# A three-helix minibinder on FucIase

The target was FucIase from Actinomycetes, possibly a single domain of it: MARIGVSSISDGRDFVARDLVGHIDDATTALAEALRKEGHEVIVAPEIVWTNELATSQARWLADRRPDLTIFNYAVWAFPHFTMLAAEATPGPLLLMANIDPAQPGMVGMLAGGGGLDQIGRVHSRAWGDIEDPAVRGRVLT

The starting binder had 64 residues: GFIEEFRRFFRKVYRDLLDVAEQSNTNKDYLIESFFSFMPEFFEAFFGGDDSVAEFFKLLFRHR

Modelled complex:
Amino acid sequence: MARIGVSSISDGRDFVARDLVGHIDDATTALAEALRKEGHEVIVAPEIVWTNELATSQARWLADRRPDLTIFNYAVWAFPHFTMLAAEATPGPLLLMANIDPAQPGMVGMLAGGGGLDQIGRVHSRAWGDIEDPAVRGRVLT
Amino acid sequence: GFIEEFRRFFRKVYRDLLDVAEQSNTNKDYLIESFFSFMPEFFEAFFGGDDSVAEFFKLLFRHR
């Protein structure tokens, strides 16, 4: 059993924050519920990250609650600097997670954010796929 | 400079994308299409003067 923080990282364009909130929330809920079924405590940051200020504030909100692992979740494209800002406020183990969805490019958002973290030397792990797949859940929890 | 750092970042992400496609059964065409649809938009936002995106380089240079 672990305490897991989850923050959803998004595109900084207004129409995404307005029009895709339901999709992002559904992906975040699916991730959180799958981890809770495995016996973990899951703490979800209350705001989707779509500004510089939210990247920092949501990561700090999670860090104040002392998670054993923090997950940045990518249900849509995300500008890579949001990941870098959030990671600066995230002191512990960090995992970047994306589902595979042909309609929404979370994978590329995760890879762009991870590329940014690599360039600043921030150690992290990556996982992708369907969270309902036991193999994917196993990778998240290692 | 900025141009060289963007090129390095762009190549890094593309290499990671190819590794993901090889490592898993992830649809390669989907990943490549997404990469060329969204990565240029990030570069265009920066060179179009988006102050939010400028944080990318501030973070990069702060940690070098």

Binder helix 1 lay across target Leu111, Ala112 and Gly115, with charged contacts to Asp118 and Arg126. Helix 2 faced the target loops bearing Trp77, Phe79 and Asp101 to Pro105, while helix 3 ran from target Asn52 and His81 past Met84 to Glu88.

Every structure, and every verdict on whether binding rose, fell or held, came from computation rather than measurement. Each step began from the current lead, the best design so far. Swapped residues always belong to the binder, and their contact partners to the target.

## The rim and the loops

Step 1 tried Tyr14Leu+Thr26Met. Tyr14 had no steady target contact, and Thr26 grazed Ile100 and Trp128. The design ranked far worse. Met26 packed on Ile100 and Leu14 stayed clear of the target, while binder Leu31 lost Met107. Tyr14 may have supported the binder's own fold, though the pair left that untested.

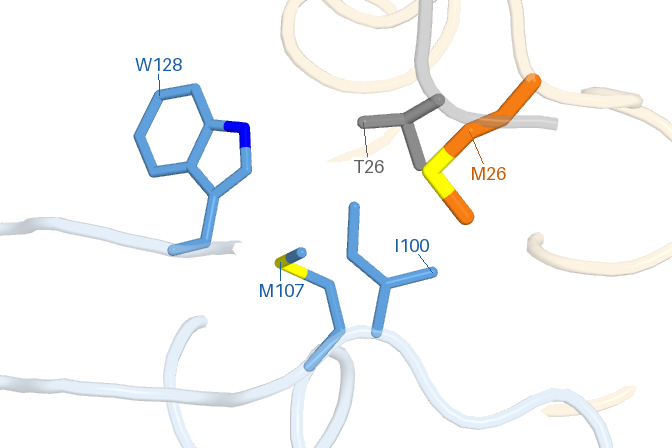
Thr26Met near target Ile100, Met107 and Trp128, with the old side chain gray, the new one orange and target residues blue. Each close-up shows one of several predicted models, with close polar atoms joined by dashes; the text counts only contacts that most of the models share.

Step 2 was Ser52Tyr+His63Tyr. Ser52 hydrogen-bonded to target Asn52 and His81, while His63 bonded to Glu88 and rested on Ile120. The pair came out behind in the prediction. Tyr63 kept the histidine's contacts, but Tyr52 traded the serine's bonds for one to the Gly12 backbone and packing around Phe79. Its bulk may have displaced binder Val53, which lost Phe79 and His81.

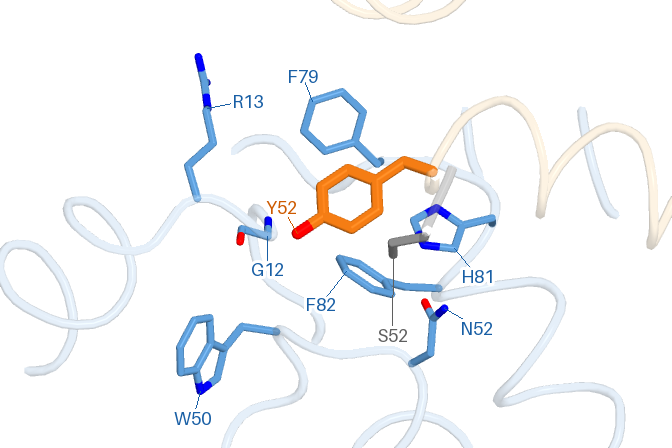
Ser52Tyr among target Gly12, Asn52, Phe79, His81 and Phe82.

In step 3, Gln23Asp+Ala45Met changed a residue that brushed Trp128 and another with no steady contact. It ranked worse. Asp23 still brushed Trp128, and Met45 reached target Arg13 and Phe79. Binder Val53 again lost its contacts, so the methionine perhaps crowded that corner.

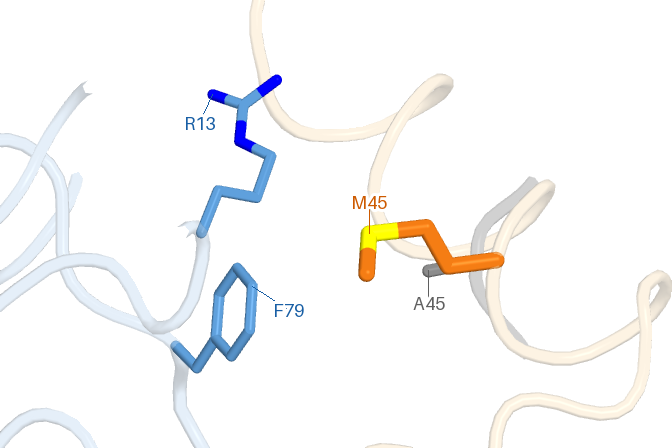
Ala45Met beside target Arg13 and Phe79.

Step 4 introduced Leu17Val+Phe38Lys. Leu17 only skimmed Leu111, and Phe38 lay against Trp77 and Pro105. This design ranked better and became the current lead. Val17 packed on Leu111, while Lys38 kept both of the ring's partners, as lysine's long hydrocarbon stem can, despite nearing the like charge of target Arg13. A closer fit at Leu111 was plausible, but neither swap was tested alone.

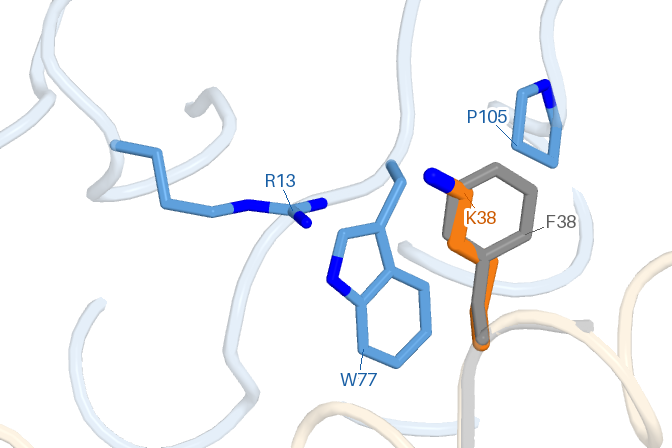
Phe38Lys with target Arg13, Trp77 and Pro105.

Step 5 made Tyr30Phe+Glu55Leu. Tyr30 hydrogen-bonded to the Asp101 backbone and packed on Asp101 and Pro102, and Glu55 touched Leu85. The variant fell behind in the prediction. Leu55 still touched Leu85, but Phe30 retained only Pro102. Without a hydroxyl, the ring could not bond to the loop, a likely cost.

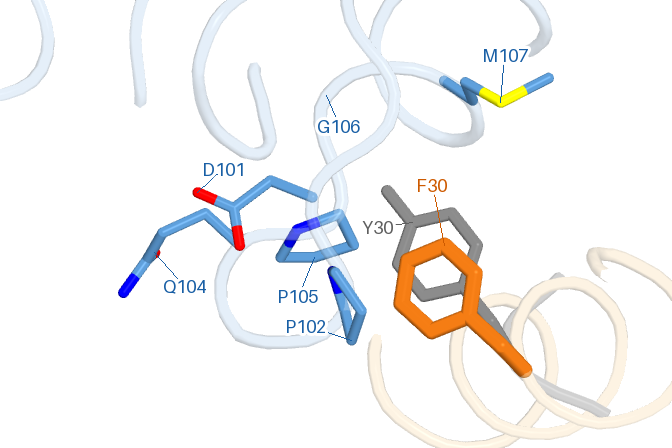
Tyr30Phe against the target stretch from Asp101 to Met107.

## The central helical face and its flanks

Step 6, Phe9Gln+Arg62Tyr, replaced a ring seated on Pro80, Ala112 and Gly115 and an arginine salt-bridged to Glu88. It ranked far worse. No reliable pose emerged, so new contacts could not be read. Losing either the nonpolar cover or the charge pair could have been responsible.

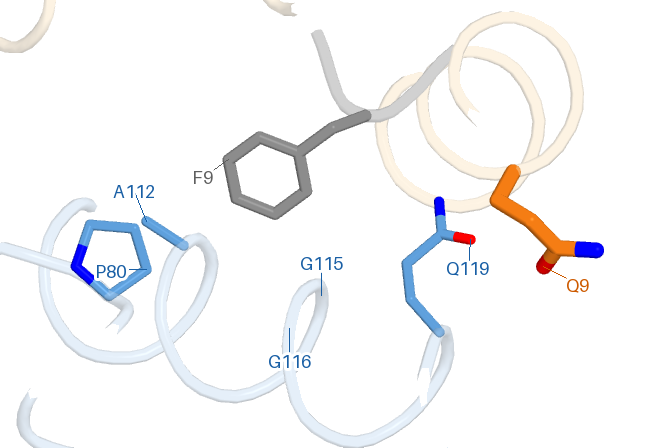
Phe9Gln, laid onto the earlier design's pose, with target Pro80, Ala112, Gly115, Gly116 and Gln119.

For step 7 the swaps were Tyr30Lys+Leu59Tyr. Tyr30 held the Asp101 loop, and Leu59 nestled against Met84, Leu85 and Glu88. The design came out far behind in the prediction, again without a trustworthy placement. Lysine presumably could not reproduce the ring's fit, and tyrosine may have been too large for position 59.

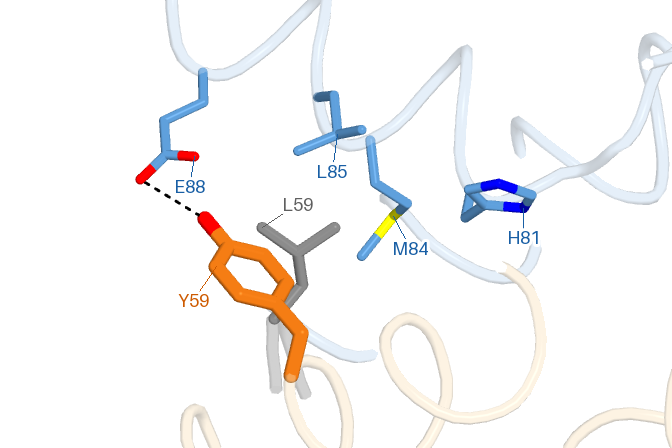
Leu59Tyr near target His81, Met84, Leu85 and Glu88.

Step 8 applied Ser34Asp+Phe35Leu at target Val108, which Ser34 packed on and Phe35 just reached. The result ranked far worse. Both new residues packed on Val108, but binder Lys38 lost Pro105. A carboxylate against a nonpolar surface gives up water for little return, which may explain the drop.

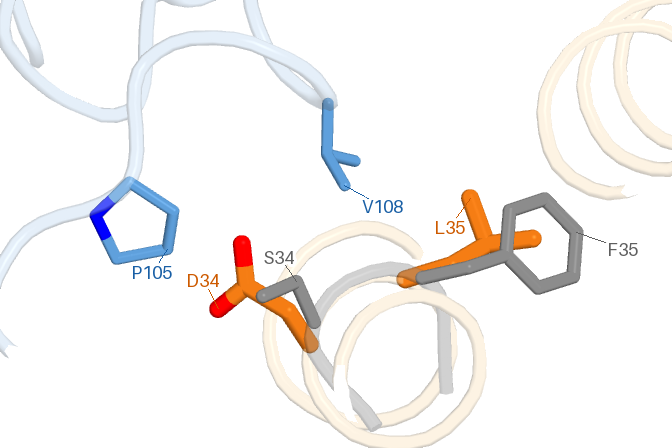
Ser34Asp+Phe35Leu beside target Pro105 and Val108.

Step 9 tested Phe56Met+Leu60Ile. Both original residues lay on Met84, and Leu60 also met Gln119. The pair ranked worse. The replacements kept those same partners, so the contacts offered no clear explanation.

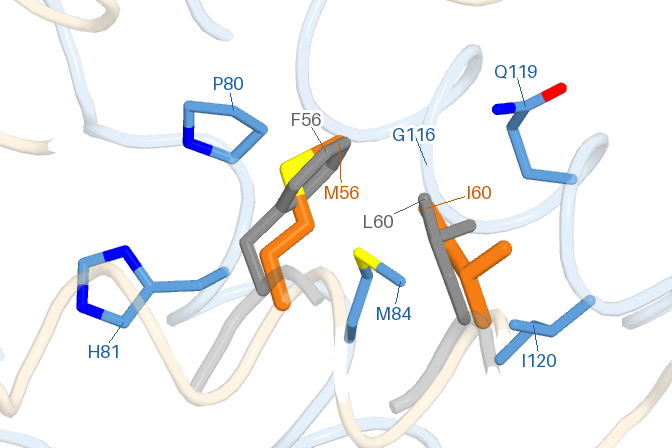
Phe56Met+Leu60Ile with target Pro80, His81, Met84 and Gln119.

Step 10 combined Lys12Asn+Phe56Leu. Lys12 formed a salt bridge with Asp118, near the like-charged Arg126, and Phe56 sat on Met84. This variant finished far behind in the prediction. Leu56 packed on His81 and Met84, while Asn12 merely grazed Gln119. The missing salt bridge probably mattered, although the lost ring could also have contributed.

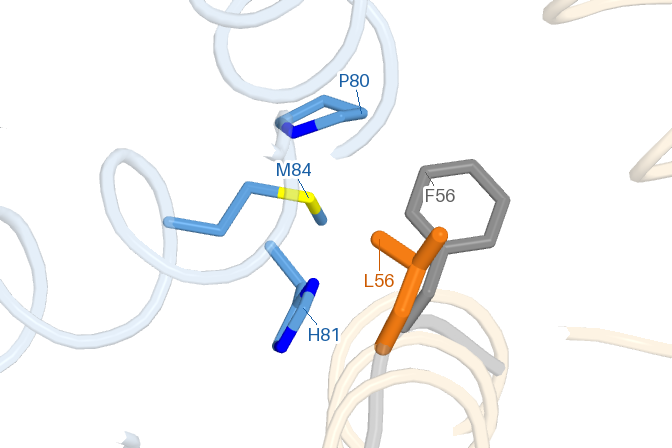
Phe56Leu next to target Pro80, His81 and Met84.

Step 11 was Ser52Asp+Leu59Ile. Ser52 bonded to target Asn52 and His81, and Leu59 contacted Met84, Leu85 and Glu88. The design came out ahead in the prediction and took over as the current lead. Asp52 kept a backbone hydrogen bond to Asn52 and packed against it, losing the His81 bonds, while Ile59 retained leucine's partners. Binder Lys12 gained Gly115 and Phe56 gained Gly116, suggesting closer seating that could not be credited to either swap alone.

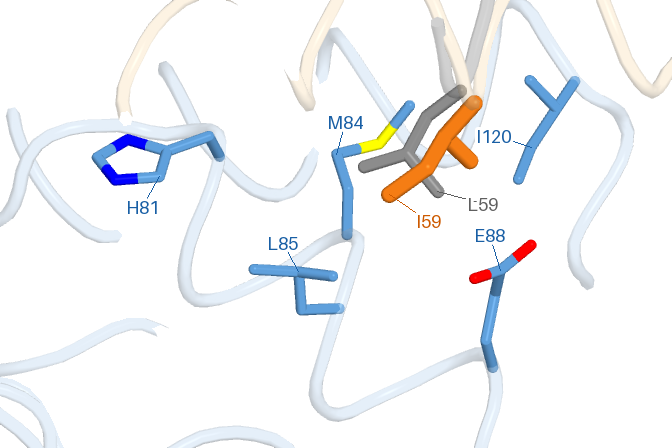
Leu59Ile among target His81, Met84, Leu85, Glu88 and Ile120.

## The faces of helices 1 and 2

Step 12 brought Ser34Tyr+Ala45Met, where Ser34 touched Val108 and Ala45 lightly met Phe79. It ranked far worse. Tyr34 spanned Pro105 and Val108, and Met45 reached target Arg13 and Trp77, but binder Lys12 lost its packing on Gly115 and Asp118. The added bulk may have levered the binder out of position.

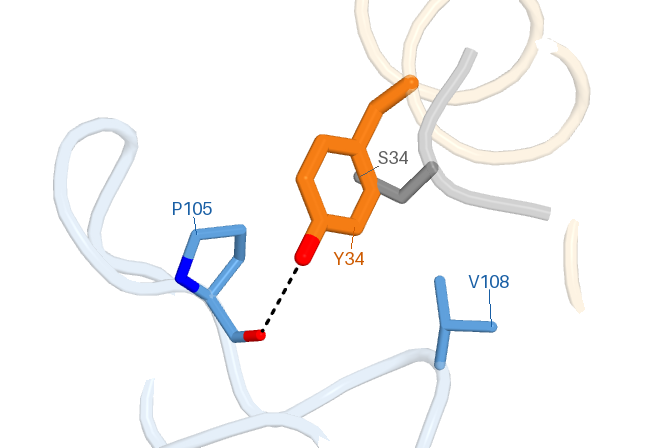
Ser34Tyr over target Pro105 and Val108.

In step 13 came Phe9Tyr+Gln23Asp. Phe9 now covered Pro80, Ala112, Gly115, Gly116 and Gln119, and Gln23 rested on Trp128. The design ranked about level, and the current lead stayed. Tyr9 preserved most of the packing and hydrogen-bonded to the Ala112 backbone, while Asp23 only brushed Trp128. Glycines leave an open surface that apparently accepted either flat ring.

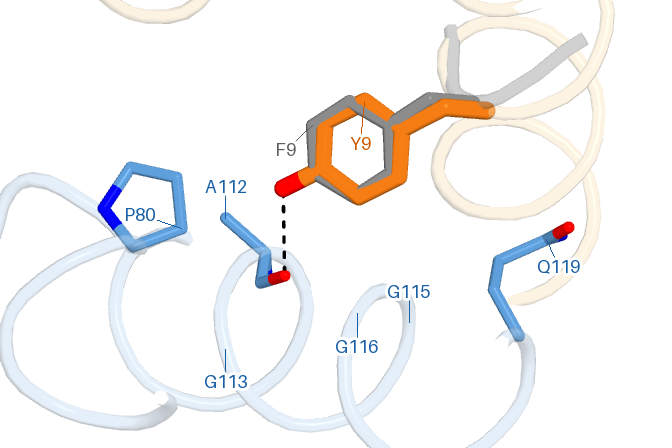
Phe9Tyr with target Pro80, Ala112, Gly115, Gly116 and Gln119.

Step 14 paired Val20Ala+Thr26Met. Val20 lay on Leu111 and Trp128, while Thr26 had no lasting contact. The prediction was essentially unchanged, and neither swap was kept. Ala20 retained only Trp128, and Met26 reached Ile100 and Met107, so loss and gain may have balanced. Tolerance of Met26 here also cast suspicion on Tyr14Leu in step 1.

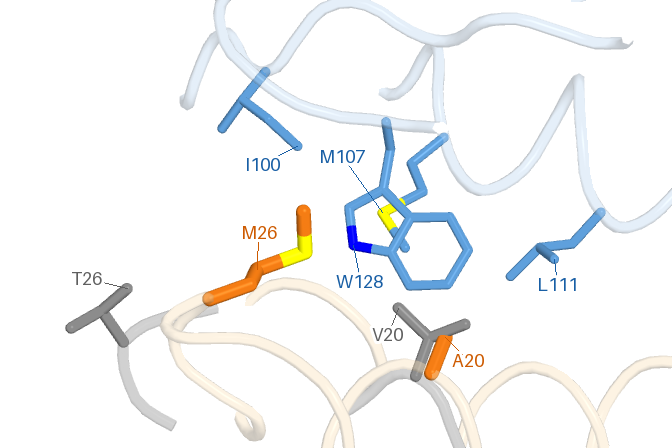
Val20Ala+Thr26Met near target Ile100, Met107, Leu111 and Trp128.

Step 15 used Phe9Tyr+Ala45Met, altering the ring over Pro80 and Gly115 and the alanine near Phe79. It came out behind in the prediction. Tyr9 again bonded to the Ala112 backbone, but Met45 now packed on Pro80 and the ring no longer did. Since Tyr9 had been tolerated in step 13, Met45 was the likelier cause.

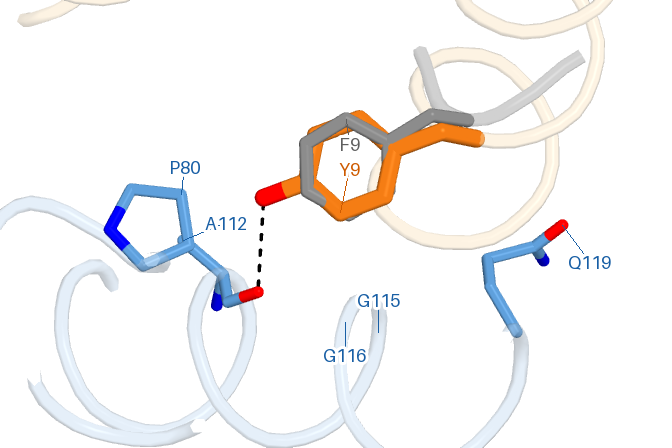
Phe9Tyr beside target Pro80, Ala112, Gly115, Gly116 and Gln119.

## The edges of the site

Step 16 made Ile59Val+Arg62Ala. Ile59 packed on Met84, Leu85 and Glu88, and Arg62 paired with Glu88. The design ranked far worse. Val59 exchanged Glu88 for Ile120, and Ala62 made no steady contact. Binder His63 picked up a hydrogen bond to Glu88, seemingly too little to offset the lost salt bridge and smaller side chain.

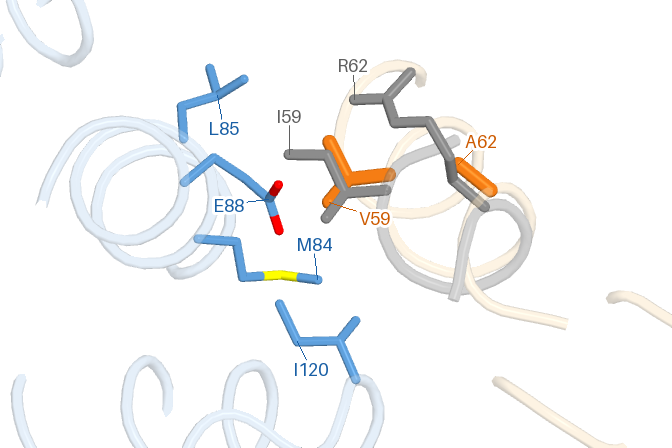
Ile59Val+Arg62Ala with target Met84, Leu85, Glu88 and Ile120.

Step 17 tried Tyr30Met+Asp52His. Tyr30 by now bonded to the backbones of Asp101 and Gln104, and Asp52 held target Asn52. The variant landed far behind in the prediction. Met30 kept only Pro102, while His52 left Asn52 to bond with His81 and pack among Phe79, His81 and Phe82. Giving up the loop bonds and the Asn52 contact probably outweighed that packing.

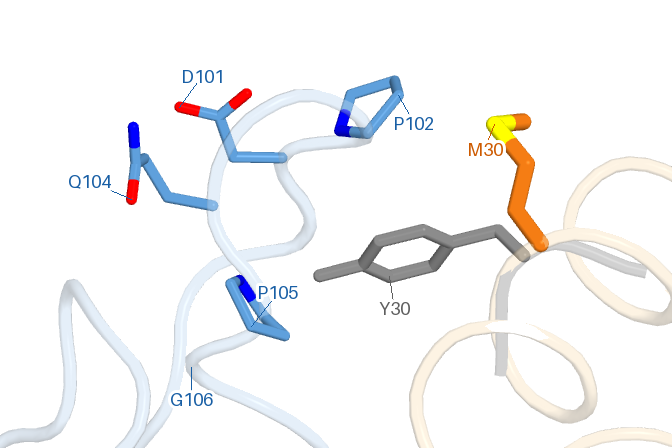
Tyr30Met at target Asp101, Pro102, Gln104 and Pro105.

Step 18 was Val20Ala+Glu33Asp. Val20 touched Leu111 and Trp128, and Glu33 had no regular partner. The ranking held about even, leaving the current lead in place. Ala20 again kept Trp128 alone and Asp33 stayed free, suggesting that valine's contact with Leu111 was dispensable.

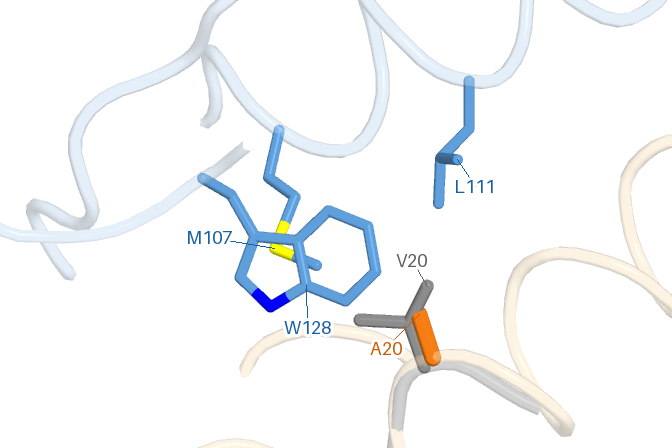
Val20Ala near target Met107, Leu111 and Trp128.

Step 19 tested Val20Ile+Leu60Glu, with Val20 on Leu111 and Trp128 and Leu60 on Gln119. It ranked far worse, and no dependable pose was found. Glutamate may have put a charge into a nonpolar seam, or isoleucine may have overfilled position 20.

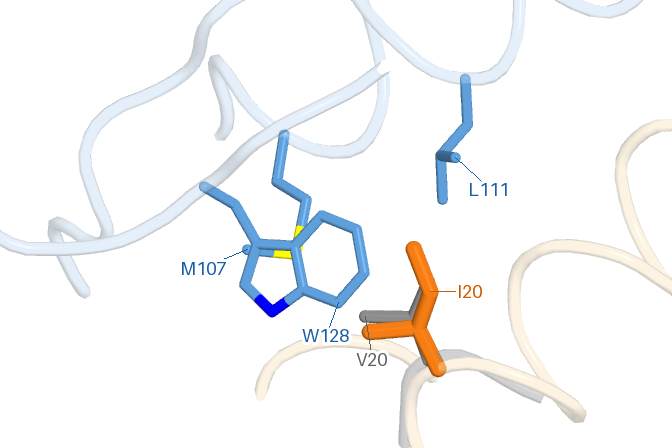
Val20Ile beside target Met107, Leu111 and Trp128.

## The whole interface

The best design carried Leu17Val+Phe38Lys+Ser52Asp+Leu59Ile from steps 4 and 11. It ranked far better than the start, with a confidently predicted interface: GFIEEFRRFFRKVYRDVLDVAEQSNTNKDYLIESFFSKMPEFFEAFFGGDDDVAEFFKILFRHR

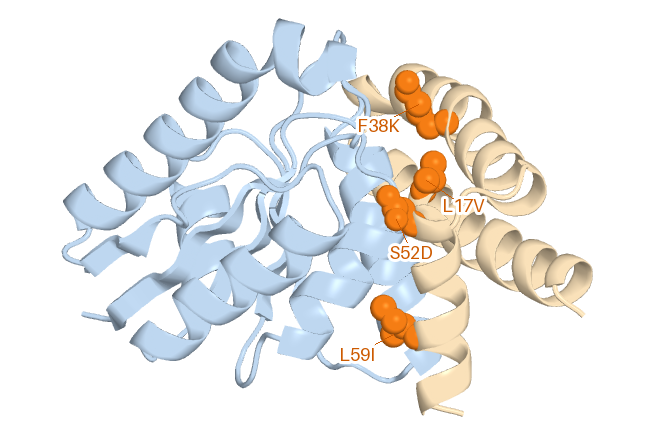
The final complex, with the target pale blue, the binder pale orange and side chains that differ from the start as orange spheres.

Because swaps came in pairs, preferences at single positions remain inferences. The predictions favor an aromatic ring at binder position 9, over target Ala112 and Gly115, and phenylalanine at 56, against Met84. Medium-sized nonpolar residues suit the surroundings, with valine at 17 on Leu111, isoleucine at 59 on Met84 and Leu85, and leucine at 60.

Around that core, they favor Tyr30 bonding to the target's Asp101 loop, and binder Lys12 and Arg62 pairing with Asp118 and Glu88. Position 52 suits a small polar residue that stays with target Asn52, and lysine can serve at 38 against Trp77. Positions 20, 23, 26 and 33 appear to allow some variation.

The predictions argue against rings at 52 or 59, methionine at 45, bulk or charge at 34, an acid at 60, and removing Tyr14. Extra contacts alone did not improve the ranking, and larger side chains often gained them while established contacts slipped elsewhere.